A binder for this site has to cover exposed leucines and tyrosines while accommodating the charged and polar side chains that lie between them. The target was a tetratricopeptide repeat protein from Barnesiella intestinihominis, and the starting design was a 72-residue minibinder. All structures and outcomes here were computed, and none was measured at the bench.

Target sequence: YLSVLTVYQRLTIANPQVYELDLARAQNNLGNLYRDTQRYKESEEMYLSVLTVYQRLTIANPQVYEPDLADTQYNLGCLYYNIQRYEDSEEMYLSALEVYQRLTAVNPQVYEPYLVRACNNLSFLFLAQGNFEEAERYAREGSKYDFTHHTIYTNLAASLLLQGRYAEAEEIYLRYKEELKEDFLSDFEDFYRRGIIPPEREDDVERIKKLLSK

Starting binder: MNFSEALEYVYELAIEHAGNKEIRKELKKELPEIPEGDTTWSDLTPEDVELLNRIVDIYFDAAERRKRRRGR

Predicted complex (target, then binder):
């Protein structure tokens, strides 16, 4: 029984796949840290190393590793959005969303938050590109599941407003004014800074800003 | 970028972002030795990986409280 324990300990120590997963987790977290601190090249290096590991493991054992692959794709999506590589960001987010949709169909309690987060970021990505119809589509998809924090409604309201659908947008801004006022206003500052507000929508944006100040 | 440089970067960030004297004290106790040299990622021991994970976790405990509001 000491000999059995010794053999088990040797096999655990000599199991490179277990070590590889611990390293992948560390590198993913380091990728997040580099992204937080605006070290984007280092962040990408870490995430790409992690992606390579999970792509390989998912081929061999898809049901075990597919959630980790999707998490890595989501993180790369966030990185590529931050450095304005919007096509790469979209590809990564869509790949992750496809997985989260399938996982949510089987295990909704676990995966709905991940699905909502992917929808929220896709919606915001399309807002940043001026594609307000796609932004609306993903905001509506995520809103099916966002019952507690309602943050997806910042993107839904903005997408409607910037399409010229003022009355529909106004209803959402008023409904969530108390909860989301600072988020709504923060988004407008970002929209002005990025130049994504169509000139014909500027009056509508200022009208909403006054509405939120009352 | 090598492991020792990454570890030192994370350690300095964790110290800088520690808003709590107790967290700062724990970091200094738990990080007495940062490996020197050009250790490659593939040459890491399990202990090296555990050390990196622990430091990164301490950093995110401090930073995550400031950044959780929108999940972006």
């Amino acid at each position: 029984y000491l000999s059995v324990l010794t053999v088990y300990q040797r096999l655990t120590i000599a199991n490179p796949q277990v070590y590889e997963l611990d390293l992948a987790r560390a590198q993913n977290n380091l990728g997040n840290l580099y992204r937080d601190t605006q070290r984007y090249k280092e962040s990408e290096e870490m995430y790409l190393s992690v992606l390579t590991v999970y792509q390989r493991l998912t081929i061999a054992n898809p049901q075990v590793y597919e959630p980790d692959l999707a998490d890595t794709q989501y993180n790369l999506g966030c990185l590529y959005y931050n450095i304005q590589r919007y096509e790469d960001s979209e590809e990564m987010y869509l790949s992750a969303l496809e997985v989260y949709q399938r996982l949510t169909a089987v295990n909704p309690q676990v995966y709905e938050p991940y699905l909502v987060r992917a929808c929220n970021n896709l919606s915001f990505l399309f807002l940043a590109q001026g594609n307000f119809e796609e932004a609306e589509r993903y905001a509506r998809e995520g809103s099916k599941y966002d019952f507690t924090h309602h943050t997806i409604y910042t993107n839904l309201a903005a997408s409607l407003l910037l399409q010229g659908r003022y009355a529909e947008a106004e209803e959402i801004y008023l409904r969530y004014k108390e909860e989301l006022k600072e988020d709504f206003l923060s988004d407008f500052e970002d929209f002005y800074r990025r130049g994504i507000i169509p000139p014909e929508r500027e009056d509508d944006v200022e009208r909403i800003k006054k509405l939120l100040s009352k | 970028m090598n492991f020792s440089e990454a570890l030192e970067y994370v350690y300095e960030l964790a110290i800088e972002h520690a808003g709590n004297k107790e967290i700062r004290k724990e970091l200094k106790k738990e990080l007495p030795e940062i490996p020197e040299g050009d250790t490659t990622w593939s040459d890491l021991t399990p202990e090296d990986v555990e050390l990196l994970n622990r430091i990164v976790d301490i950093y995110f405990d401090a930073a995550e409280r400031r950044k959780r509001r929108r999940g972006r």

Each variant was made from, and compared with, the best design up to that point, called the parent sequence.

The first replacement was Pro46 to Leu, in binder helix 3, where the proline rested against target Tyr19. By the model, the variant was more likely to bind, and it became the parent sequence. Leucine kept the Tyr19 contact, while binder Leu44 gained one with target Leu23. A larger, more flexible nonpolar side chain may have helped this end of the helix settle.

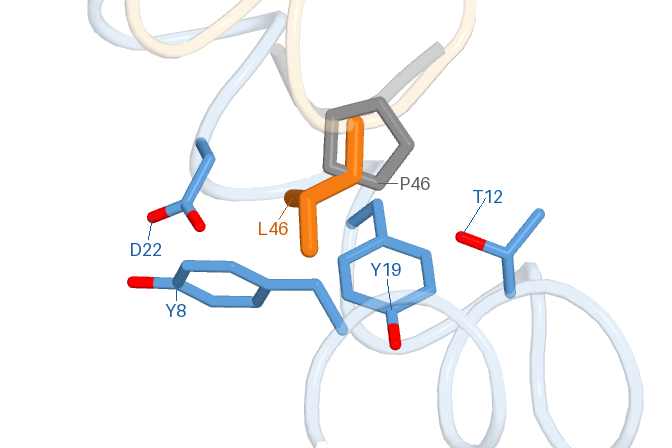
Pro46 to Leu near target Tyr19 and Asp22, with the old side chain in gray, the new one in orange and target residues in blue. Throughout, dashed lines are the polar contacts of just the one model drawn; the text goes by what most predictions agree on, which may be fewer bonds.

Arg69 to His altered a residue in the binder's C-terminal tail that had no steady target contact. Predicted affinity was essentially unchanged, and the parent sequence stayed. Histidine found no partner either.

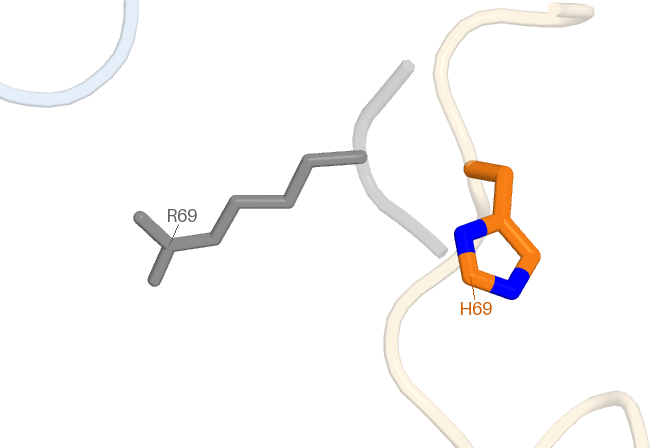
Arg69 to His, with the old binder overlaid on the new pose and no target residue close enough to show.

Tyr9 to Trp, Asp57 to Gln and Arg72 to Lys came together. In helix 1, Tyr9 had lain against target Leu33, Tyr34 and Arg39 and hydrogen-bonded to Thr37. Asp57 had formed a salt bridge with target Arg25, while Arg72 had no stable partner in this parent sequence. The combination was expected to reduce affinity sharply and was dropped. The model could not place the binder with confidence. The bulky indole or the loss of aspartate's charge might have been responsible.

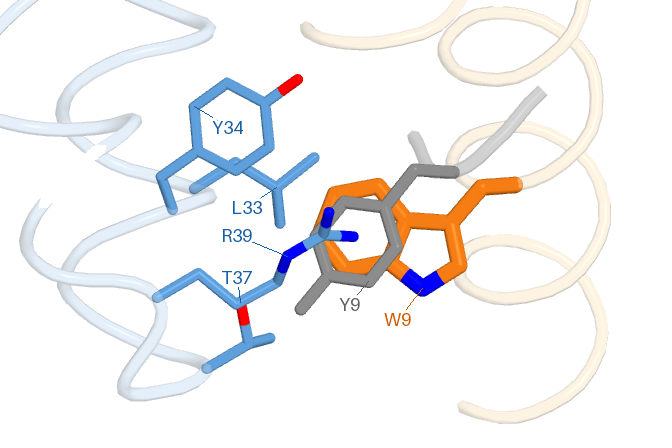
Tyr9 to Trp beside target Leu33, Tyr34, Thr37 and Arg39.

Another variant combined Val49 to Leu, Leu52 to Val and Gly71 to Ala. In helix 3, Val49 had touched target Asp22 and Leu23, and Leu52 had touched Ala26; Gly71 made no lasting contact. The model found it far less likely to bind, and it was discarded. No reliable binding mode emerged, so the three effects could not be separated.

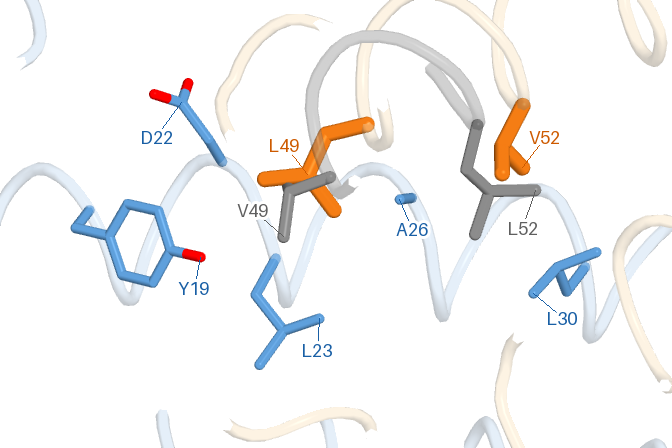
Val49 to Leu and Leu52 to Val near target Tyr19, Asp22, Leu23, Ala26 and Leu30.

Leu52 to Val was then tested alone, at the contact with target Ala26. Expected affinity fell steeply, and Leu52 was kept. The binder again lacked a dependable placement, so this replacement was enough to explain the preceding result. Valine is shorter and less favorable in helices, and it probably could not fill the space opposite a small alanine.

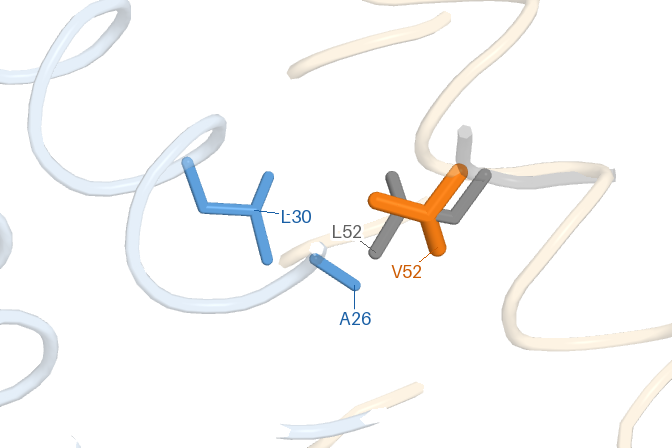
Leu52 to Val facing target Ala26 and Leu30.

Arg72 to Lys was also tried singly, at a terminal residue then free of steady contacts. The variant was about as likely to bind, by the model, and was not adopted. Lysine was equally unengaged, which pointed to position 9 or 57 as the source of the earlier loss.

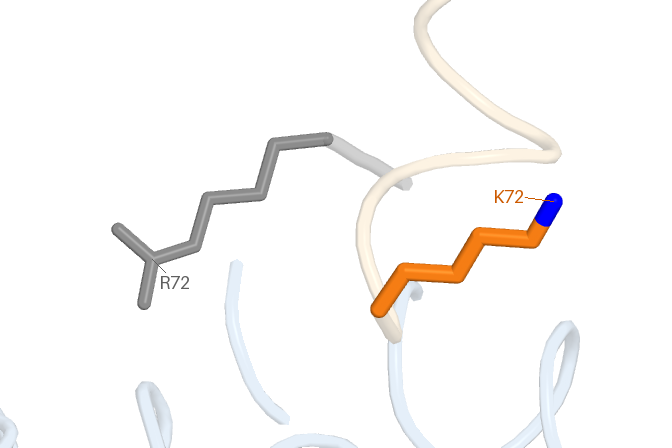
Arg72 to Lys, with the old binder overlaid on the new pose and no target residue in range.

Ala6 to Thr, Tyr9 to Glu and Val49 to Ile were introduced together. Ala6 had grazed target Leu30 and Tyr34, Tyr9 had contacted Leu33, Tyr34, Thr37 and Arg39, and Val49 had sat on Asp22 and Leu23. This set was expected to enhance affinity greatly, and all three passed into the new parent sequence.

Thr6 remained marginal. Glu9 formed a salt bridge with target Arg39 and a hydrogen bond to Tyr34, despite lying near the like charge of Glu42. Ile49 extended its packing to target Tyr19. Binder Leu13 also gained target Tyr34 and Arg39, and binder His17 reached Thr37. Charge pairing and fuller nonpolar packing were both plausible causes, but no replacement was isolated.

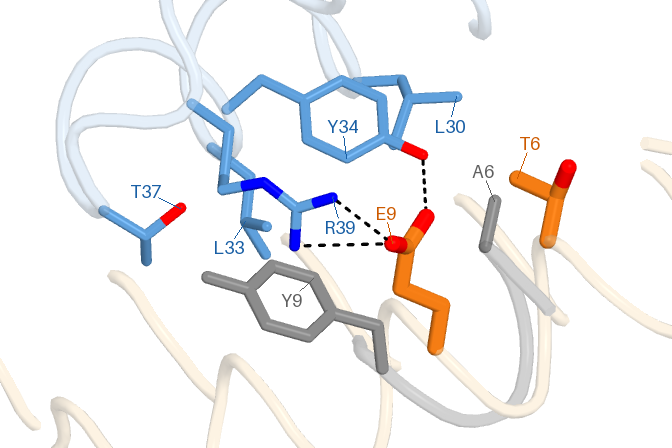
Tyr9 to Glu and Ala6 to Thr beside target Leu30, Leu33, Tyr34, Thr37 and Arg39.

Val56 to Phe enlarged a helix 3 residue that lay on target Asn29 and Leu33. Binding became much less likely in the model, so valine stayed. No trustworthy pose was found, perhaps because the closely packed helices left no room for a ring.

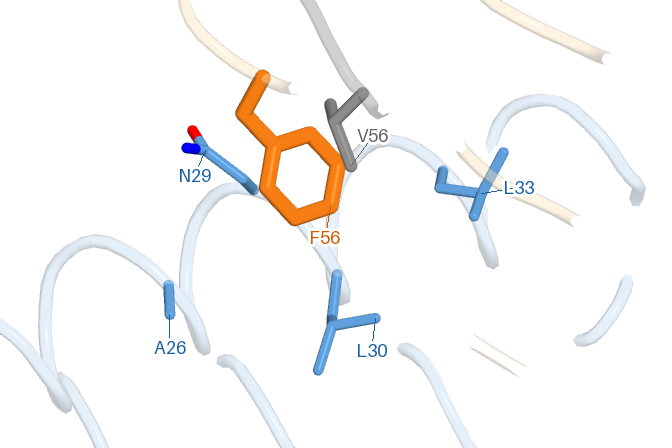
Val56 to Phe among target Ala26, Asn29, Leu30 and Leu33.

His17 to Arg, Glu50 to Arg and Lys67 to Ala made up the next variant. Of the old residues, only His17, in helix 1, steadily touched the target, at Thr37. A large drop in affinity was predicted, and the set was rejected. Arg17 formed a salt bridge with target Asp36, and the other two stayed unengaged. Binder Val10 and Leu13 both lost target Leu33, and the new ion pair apparently did not make up for this.

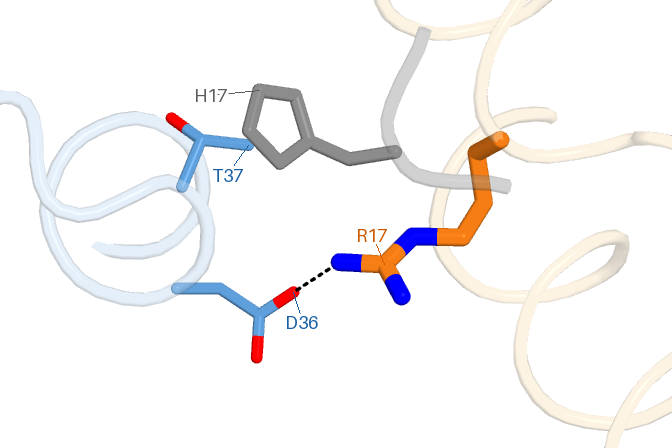
His17 to Arg near target Asp36 and Thr37.

On its own, Glu50 to Arg reversed a charge in helix 3 that had no regular target partner. The variant was less likely to bind, by the model, and was set aside. Arginine made no steady contact either, so the contacts did not explain the loss.

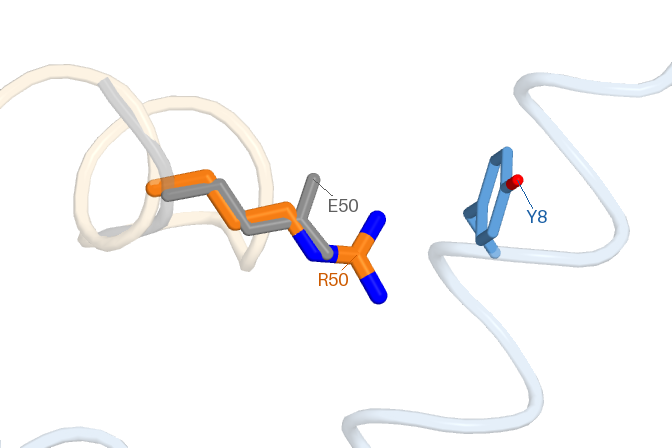
Glu50 to Arg with target Tyr8.

His17 to Arg was likewise isolated, changing the residue that leaned on target Thr37. It was expected to reduce affinity severely, and histidine was retained. Arginine still touched Thr37, this time without the Asp36 salt bridge. The contacts gave no clear cause, though both Arg17 variants suggested that a long cation suited this spot poorly.

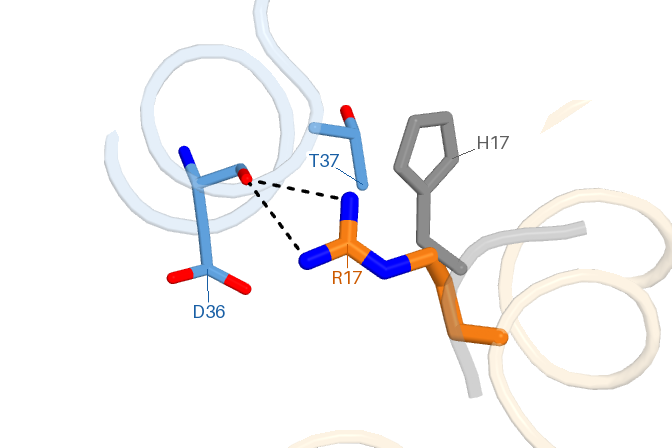
His17 to Arg, as a single replacement, beside target Asp36 and Thr37.

Asn53 to Thr, Phe60 to Ser and Arg70 to His were made at once. Asn53 had touched target Ala26 and hydrogen-bonded to Asn29, Phe60 had covered Asn32, Leu33 and Asp36, and Arg70 had formed salt bridges with Asp183 and Asp187. The model rated binding far less likely, and the parent sequence stood. The binder shifted: Thr53 and Ser60 only brushed the target, and His70 lay on Phe124 without either salt bridge. Lost packing, hydrogen bonding and charge pairing could each have contributed.

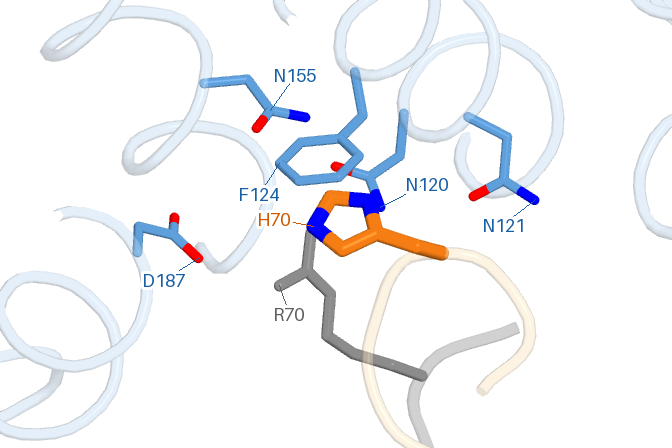
Arg70 to His near target Asn120, Asn121, Phe124, Asn155 and Asp187, with the old binder overlaid on the new pose.

Arg72 to Gly removed a side chain that, in this parent sequence, touched target Phe124, hydrogen-bonded to Thr154 and paired with Asp187. Expected affinity hardly moved, and the replacement was not kept. The pose shifted, and glycine held no contact. Since lysine had also been neutral, this probably mobile terminus seemed to contribute little.

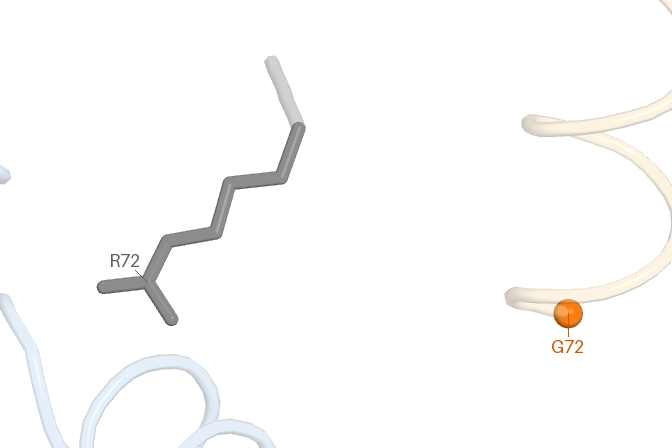
Arg72 to Gly, with the old binder overlaid on the new pose and no target residue near enough to draw.

Leu46 to Asp, Lys67 to Arg and Arg70 to Met followed. Leu46 had rested on target Asp22, Lys67 had been unengaged, and Arg70 had bridged to Asp183 and Asp187. The trio was predicted to weaken binding greatly and was abandoned. In an altered pose, Arg67 paired with target Asp36, while Asp46 only skimmed Tyr19 and Met70 skimmed Arg35. Placing an acid near Asp22 or losing the Arg70 salt bridges may have outweighed the new pair.

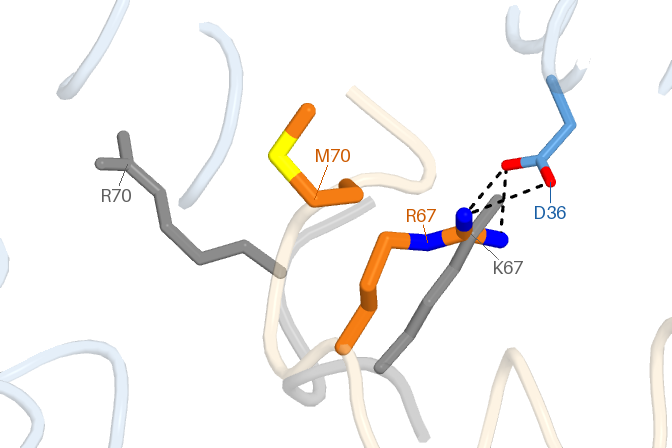
Arg70 to Met and Lys67 to Arg with target Asp36, the old binder overlaid on the new pose.

Glu8 to Arg reversed a helix 1 charge that had no persistent target contact. The modelled chance of binding stayed level, and the parent sequence was left alone. Arginine also stayed clear of the target, which probably explained the tolerance.

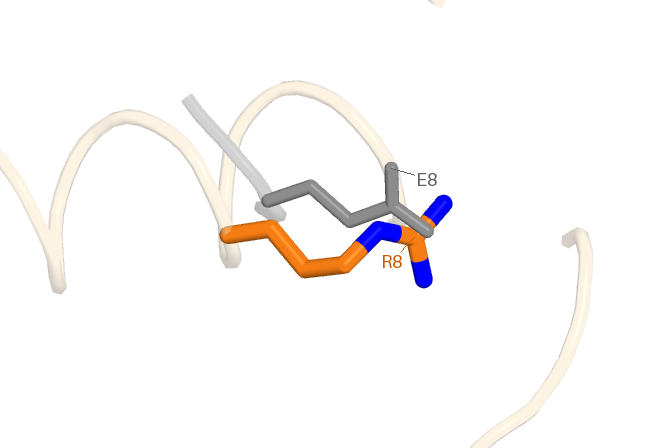
Glu8 to Arg, with no target residue close enough to show.

Leu13 to Tyr changed a helix 1 residue nestled among target Leu33, Tyr34, Thr37 and Arg39. By the model, this variant was much less likely to bind, and it was not taken forward. Tyrosine hydrogen-bonded to Arg39 and kept Leu33 and Thr37, but it lost Tyr34, and binder Val10 came off Leu33. The longer ring probably disturbed a fit that leucine made snugly.

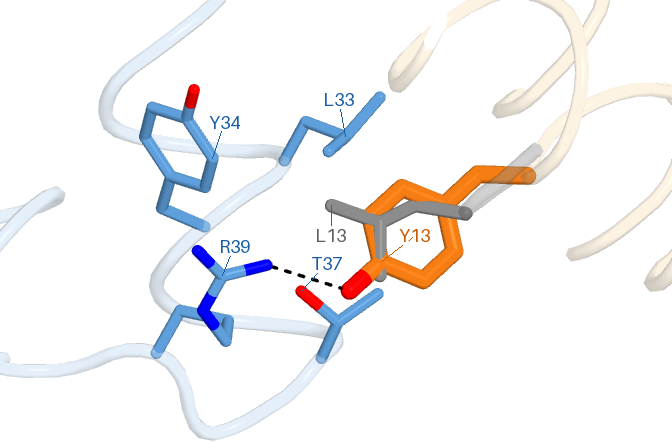
Leu13 to Tyr among target Leu33, Tyr34, Thr37 and Arg39.

The best design overall carried Ala6 to Thr, Tyr9 to Glu, Pro46 to Leu and Val49 to Ile. Its interface was confidently modelled, and it was predicted to be far more likely to bind than the starting design.

Final binder: MNFSETLEEVYELAIEHAGNKEIRKELKKELPEIPEGDTTWSDLTLEDIELLNRIVDIYFDAAERRKRRRGR

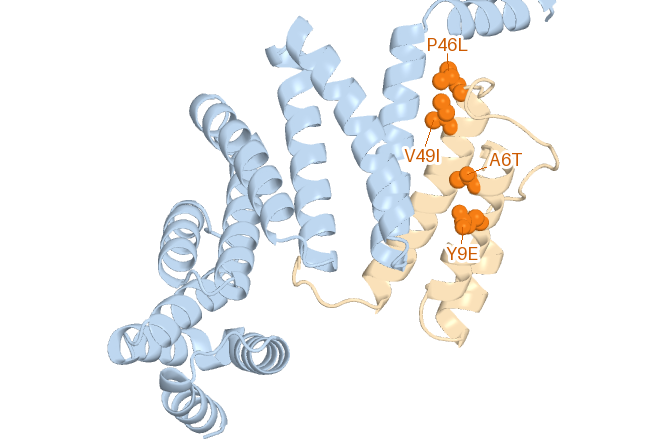
The final complex, with the target in pale blue, the binder in pale orange and the side chains that differ from the start as orange spheres.

The predictions favored closely fitted aliphatic side chains along the target surface from Tyr19 to Tyr34: binder Leu13 and Val56 around target Leu33, Leu52 by Ala26 and Leu30, and Leu46 and Ile49 near Tyr19, Asp22 and Leu23. At the edge, they favored histidine over arginine at binder position 17, against target Thr37. Glu9 opposite target Arg39, like Ile49, was supported only as part of a combination. The same caution applied to keeping binder Asn53 by target Asn29, Phe60 over Leu33, and Arg70 by Asp183 and Asp187.

The replacements to avoid, by the model, were aromatic rings at binder positions 13 and 56, a shorter side chain at 52, and arginine at 17 or 50. Positions 8, 69 and 72 tolerated the changes tried. An added salt bridge or hydrogen bond did not rescue variants that gave up existing packing.